# Fitting a helical binder to a cupin barrel

How can a small helical protein cover a surface that mixes oily side chains with charged and polar ones? Nonpolar patches call for close packing, while any polar group that gets buried needs a partner to replace water. That is the problem posed by this site on a Cupin 2 conserved barrel domain-containing protein from unclassified Elusimicrobiota.

The target sequence is: MTSFKTRVLSLAAALAVCAFCACSRPGGSHFGENGIMMSMEDVLARPAELELSGPVKIWVAEKSSEMGVYYVLSGRELLEPAKQAEAALRIVLFKGRAELRVGDTLKVCDAGAYAVVPPGTAWRLKRLGPEPLVLSLLVSPDAVPLIDLLRPLSKSS

The starting binder, 86 residues long, is: DDKKEIRKQFREAFLTAFDRFFQLLQEDEEDGTFDFDALQEILQEVEDYATYFYKKTGDEKDFKIFANMYSFMYNMIEKRAKRRLS

A model of the two together, with the target as the first chain:
Amino acid sequence: MTSFKTRVLSLAAALAVCAFCACSRPGGSHFGENGIMMSMEDVLARPAELELSGPVKIWVAEKSSEMGVYYVLSGRELLEPAKQAEAALRIVLFKGRAELRVGDTLKVCDAGAYAVVPPGTAWRLKRLGPEPLVLSLLVSPDAVPLIDLLRPLSKSS
Amino acid sequence: DDKKEIRKQFREAFLTAFDRFFQLLQEDEEDGTFDFDALQEILQEVEDYATYFYKKTGDEKDFKIFANMYSFMYNMIEKRAKRRLS
């Protein structure tokens, strides 16, 4: 039960409690009940689905017919897919500093940066710091799996 | 068929919430406005959507995707709150 007004009033109190409890009860709501959450660290501990020179490593975090979530570690100076997805691609930068180009738009990004790449739009990441980039890619739908669009990078390098 | 349309509807609602969430984080980065209540409200909507979706469809695979993205959004709020409070 839930009313919006009750939820709003309790959010401030819940924030204080959640800040203390977050480290001991991740997903202390419905999501934590079955232990189904998988952290980025849990995914990156698995073998990468694709490994390319540079290095570039790509993991499939979760995938269904409706959505794909991927993590990418890239040590390349430039990460530029030759092919573009036919669905919107969402990029979140977790680690590193990069120059992100989406179509004609160019922005210097740090960890936490977020971008939406429209369908069919070229994009690239230029690494600006010494550390490899770590990012998440989300695509919906994932009808032509994103990893298959990224695979040609291995042949060009 | 009903389940396919339900999945499409929840996927679109989830992605809208996901986009709005990161838009608020970008607004914080650009002008220093950190709307903690709005971010938490969006996070609660994502949990509600995912829970209702699972109850209606039993689709554990898609539910796991929503749960993983919820955890990701939660961690982003936590990191930004720590920076703002320190």

All structures and binding changes here come from computer prediction, with nothing measured in the lab. Each candidate makes substitutions in the current lead, initially the starting binder, and is compared with it.

## Around the target's F31 and R90

Is binding predicted to be lost with D48→F? No, it is about the same. Neither side chain at this helix 2 position keeps steady contact with the target. The pose shifts, adding packing of binder D19 on target R90 and binder Y74 on target R25, but the lead is unchanged.

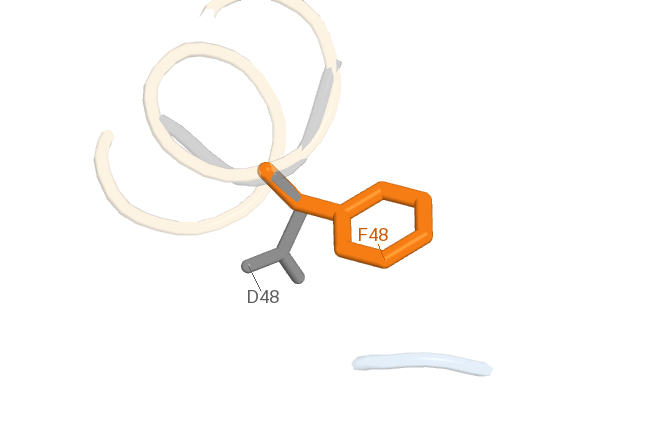
D48→F, with the old binder overlaid on the new pose, shows the old side chain in gray and the new in orange, while target residues, blue in the close-ups, are too distant to appear. Each close-up shows one of several predicted models, with close polar atoms joined by dashes; the text follows the consensus of the predictions, so the two can differ.

What would you expect F22→L/E47→Y to do to binding? Probably weaken it, as the prediction no longer places the binder confidently. In the lead, F22 on helix 1 rests against target V92 and Y114, and E47 on helix 2 against target F31. Losing either the ring or the acid could be responsible.

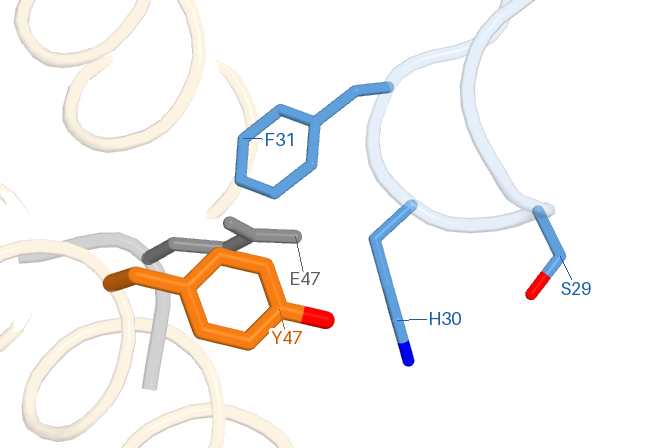
E47→Y is shown beside target S29, H30 and F31.

Does L15→Q/I65→L impair predicted binding? Yes, and no reliable pose emerges. Binder L15, on helix 1, lies against target R90, while I65, on helix 3, nestles among target E62, K63, S64 and M67. Glutamine adds polarity and leucine moves a branch point, but their effects cannot be separated.

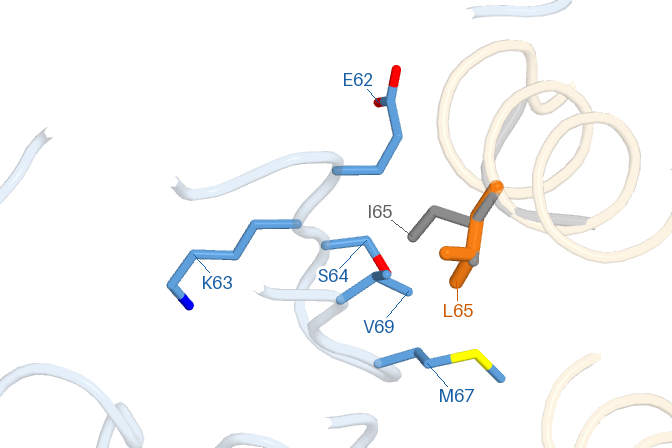
I65→L is overlaid on the earlier pose near target E62, K63, S64, M67 and V69.

Does L15→M/E78→D still hold the target as well in the model? No, it holds less well, and its placement is uncertain. Binder E78, on helix 3, has no steady target contact, so suspicion falls on L15, whose compact shape may suit target R90. Shortening E78 could also matter.

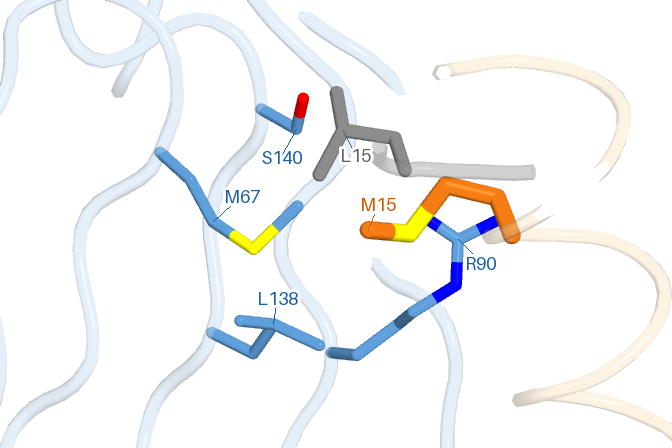
L15→M is shown with target M67, R90, L138 and S140.

Does computed binding rise after S71→W? No, it falls, leaving no dependable pose. The small serine on the binder's helix 3 sits against target M37, where tryptophan's double ring probably lacks room.

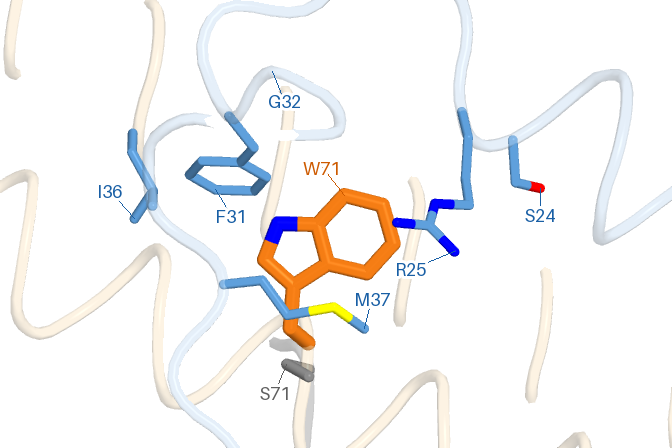
S71→W is shown near target R25, F31, I36 and M37.

Is predicted binding lost with F22→L/Y70→Q? Yes, it declines, and the binding position becomes unclear. Two binder rings disappear: F22 from target V92 and Y114, and helix 3's Y70 from target F31 and M37. Both pairs containing F22→L fare worse, though neither isolates it.

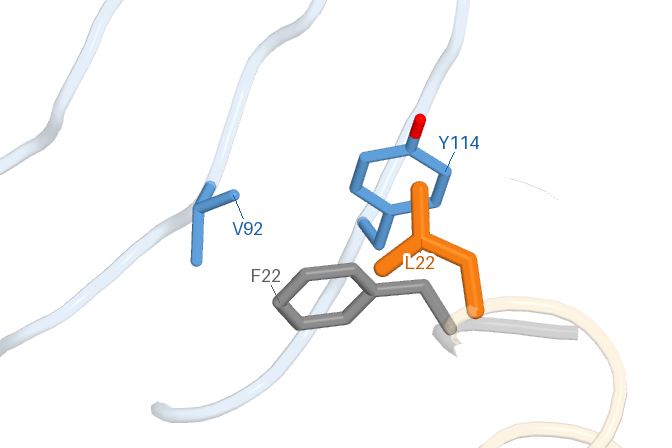
F22→L is overlaid on the earlier pose beside target V92 and Y114.

What would you expect from E47→L alone? Probably weaker binding, with no convincing modelled pose. Leucine might seem a natural neighbor for target F31, but glutamate can pack with its carbon stem while offering a polar tip, which may be needed here. The starting binder remains the lead.

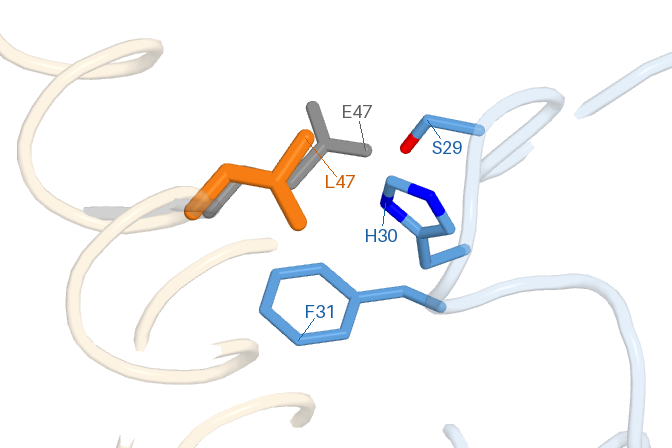
E47→L is overlaid on the earlier pose near target S29, H30 and F31.

## The strand surface at the target's V92

Does M76→F impair predicted binding? No, it improves it. The methionine on helix 3 only grazes target G112, whereas phenylalanine lies against V92, F94 and G112. A flat ring plausibly fills the space that glycine leaves open.

The pose shifts too. Binder F72 gains packing on target V69 and L138, and binder Q40 on target F20. Binder F18 leaves target R90, binder M69 leaves target V69, and binder Q26 loses its hydrogen bond to the target's Y114 backbone. This candidate becomes the current lead.

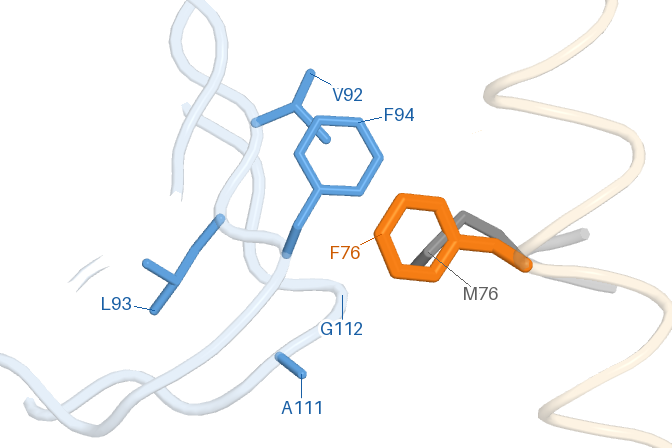
M76→F is shown against target V92, F94 and G112.

With F18→L, does the modelled binder hold on as well as before? No, less well. On helix 1, F18 spans target V92, Y114 and L138, but leucine reaches only Y114. Binder F72 also loses target V69 and L138, suggesting that the two rings support each other. Despite new contacts elsewhere, the lead keeps F18.

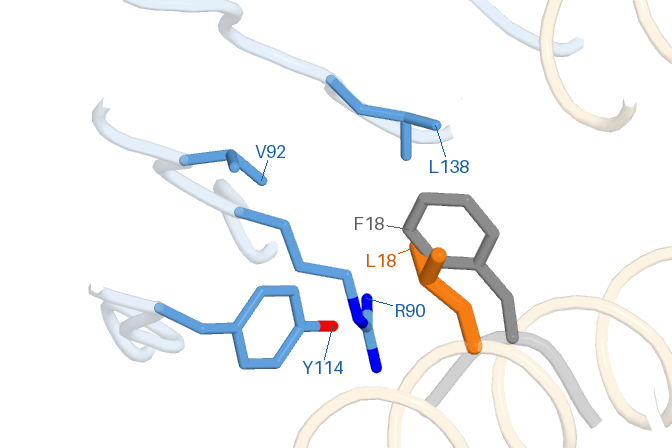
F18→L is shown with target R90, V92, Y114 and L138.

## The loops at the target's S29 and S64

Does predicted binding rise after E47→K? No, it falls sharply, and no trustworthy pose remains. In the current lead, binder E47 hydrogen-bonds to target S29 and packs on F31. Lysine reverses the charge and cannot accept that bond. Tyrosine, leucine and lysine all remove the carboxylate, which suggests that this group matters.

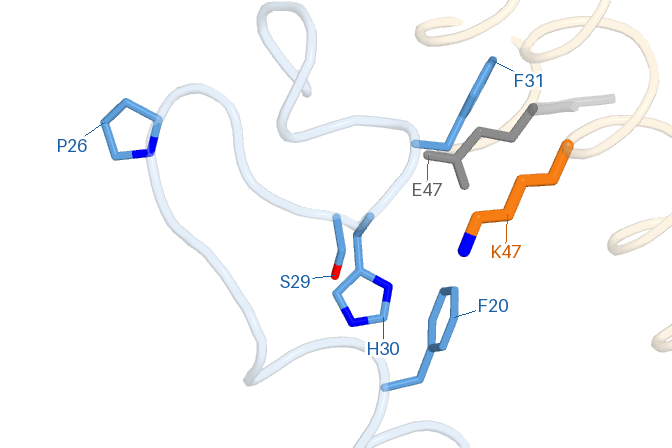
E47→K is shown near target S29, H30 and F31.

Is binding lost with D62→F? Yes, the predicted decline is large, and the pose is unresolved. Binder D62, on helix 3, hydrogen-bonds to target S64. Phenylalanine removes that bond and adds bulk.

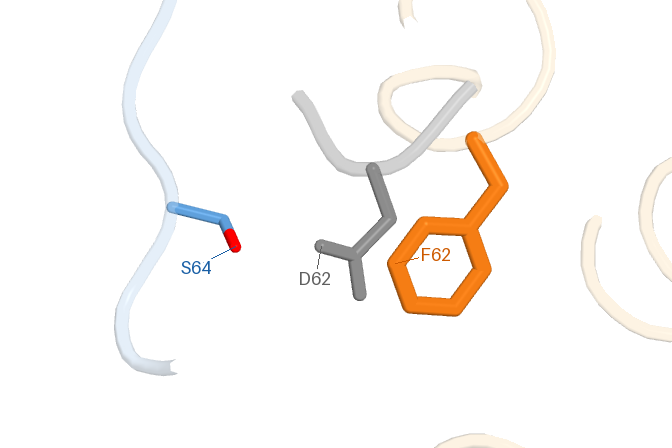
D62→F is overlaid on the earlier pose beside target S64.

What would you expect the smaller D62→A to do? Probably weaken binding greatly, again with no confident placement. Because alanine is small, crowding cannot explain both results. The likelier cause is the missing carboxylate and its bond to target S64, and the lead keeps D62.

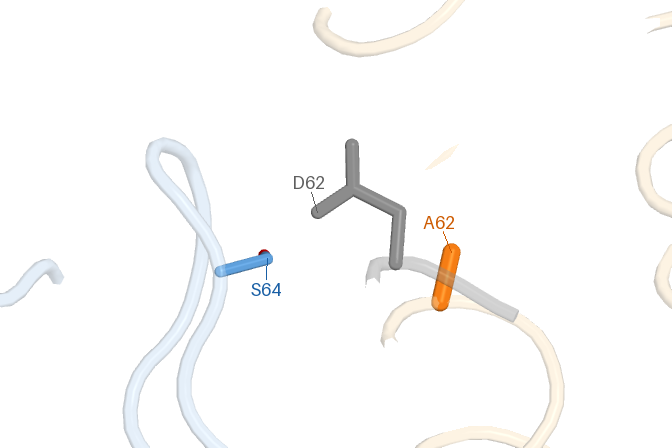
D62→A is shown beside target S64.

## Along the binder's third helix

Does N68→Q impair predicted binding? No, it improves it. In the current lead, binder N68 only brushes target M38, A61 and E62. Glutamine carries the same amide one carbon farther, hydrogen-bonding to the target's M38 backbone and to Y71, and packing on A61 and Y71. The extra reach seems to suit this gap, and Q68 joins F76 in the lead.

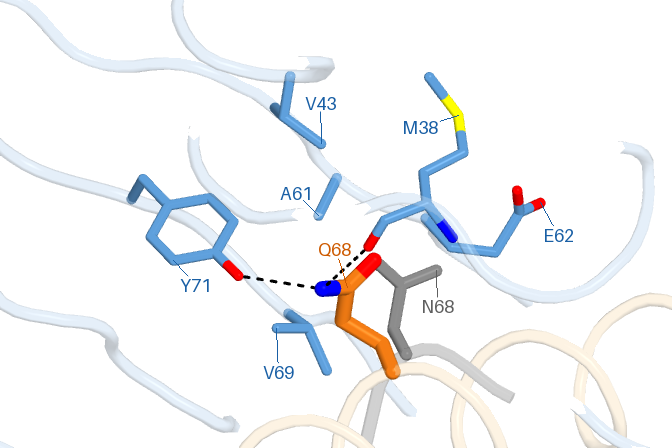
N68→Q is shown among target M38, A61, E62 and Y71.

Is I65→F/R84→F expected to hold the target as well as before? No, far less well. Binder F65 touches the same target residues as I65 (E62, K63, S64, M67 and V69), while F84 loses the arginine's contact with target L9. The pose shifts: binder D62 trades target S64 for S65, and binder Q68 loses its packing on target A61 and its bond to Y71. The larger ring at 65 may displace the helix, but either substitution could contribute. Neither is kept.

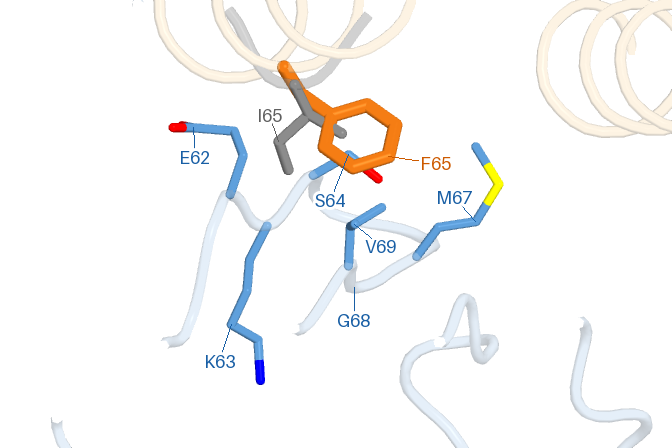
I65→F, with the old binder overlaid on the new pose, is shown near target E62, K63, S64, M67 and V69.

Does computed binding rise after Y49→N/N75→Y? Yes, it rises. Binder position 49, on helix 2, has no steady target contact before or after. At 75, an asparagine without a regular partner becomes a tyrosine lying against target M40 and F94. That added packing is the likelier explanation, although it is never tested alone. Both substitutions are kept.

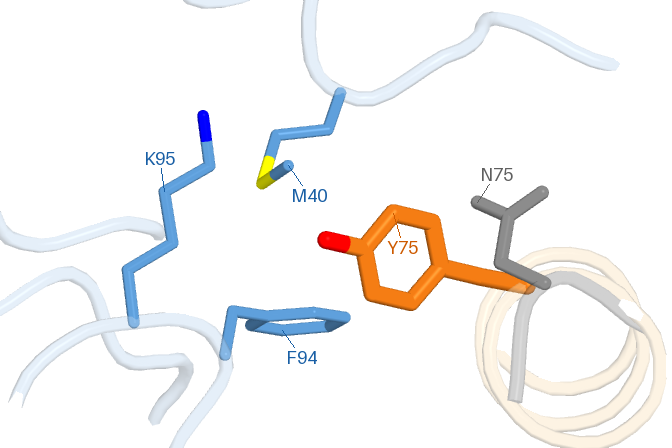
N75→Y, with the old binder overlaid on the new pose, is shown near target M40, F94 and K95.

## What this target wants

The best design carries Y49→N/N68→Q/N75→Y/M76→F. It is predicted to bind far better than the starting binder, with a confidently modelled interface.

Its sequence is: DDKKEIRKQFREAFLTAFDRFFQLLQEDEEDGTFDFDALQEILQEVEDNATYFYKKTGDEKDFKIFAQMYSFMYYFIEKRAKRRLS

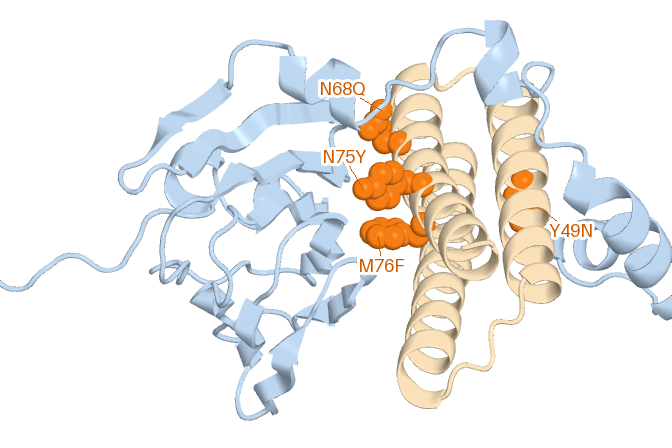
The final complex shows the target in pale blue and the binder in pale orange, with substituted side chains as orange spheres.

The predictions favor aromatic rings over the target's strands. Binder F18 covers target V92, Y114 and L138, and binder F76 covers V92, F94 and G112. Binder F22, F72 and Y75 extend this patch, while binder F63 and Y70 flank target F31.

They also favor well-placed polar groups: binder E47 beside target S29 and F31, binder D62 bonding to target S64, and binder Q68 reaching the target's M38 backbone. Salt bridges from binder R11 to target E66 and binder D19 to target R90 persist, though neither is tested.

In the binder, the predictions argue against removing the acids at 47 and 62, shrinking F18 or putting a bulky ring at 71. Keeping L15, F22, I65 and Y70 also looks prudent, although that evidence comes only from paired substitutions.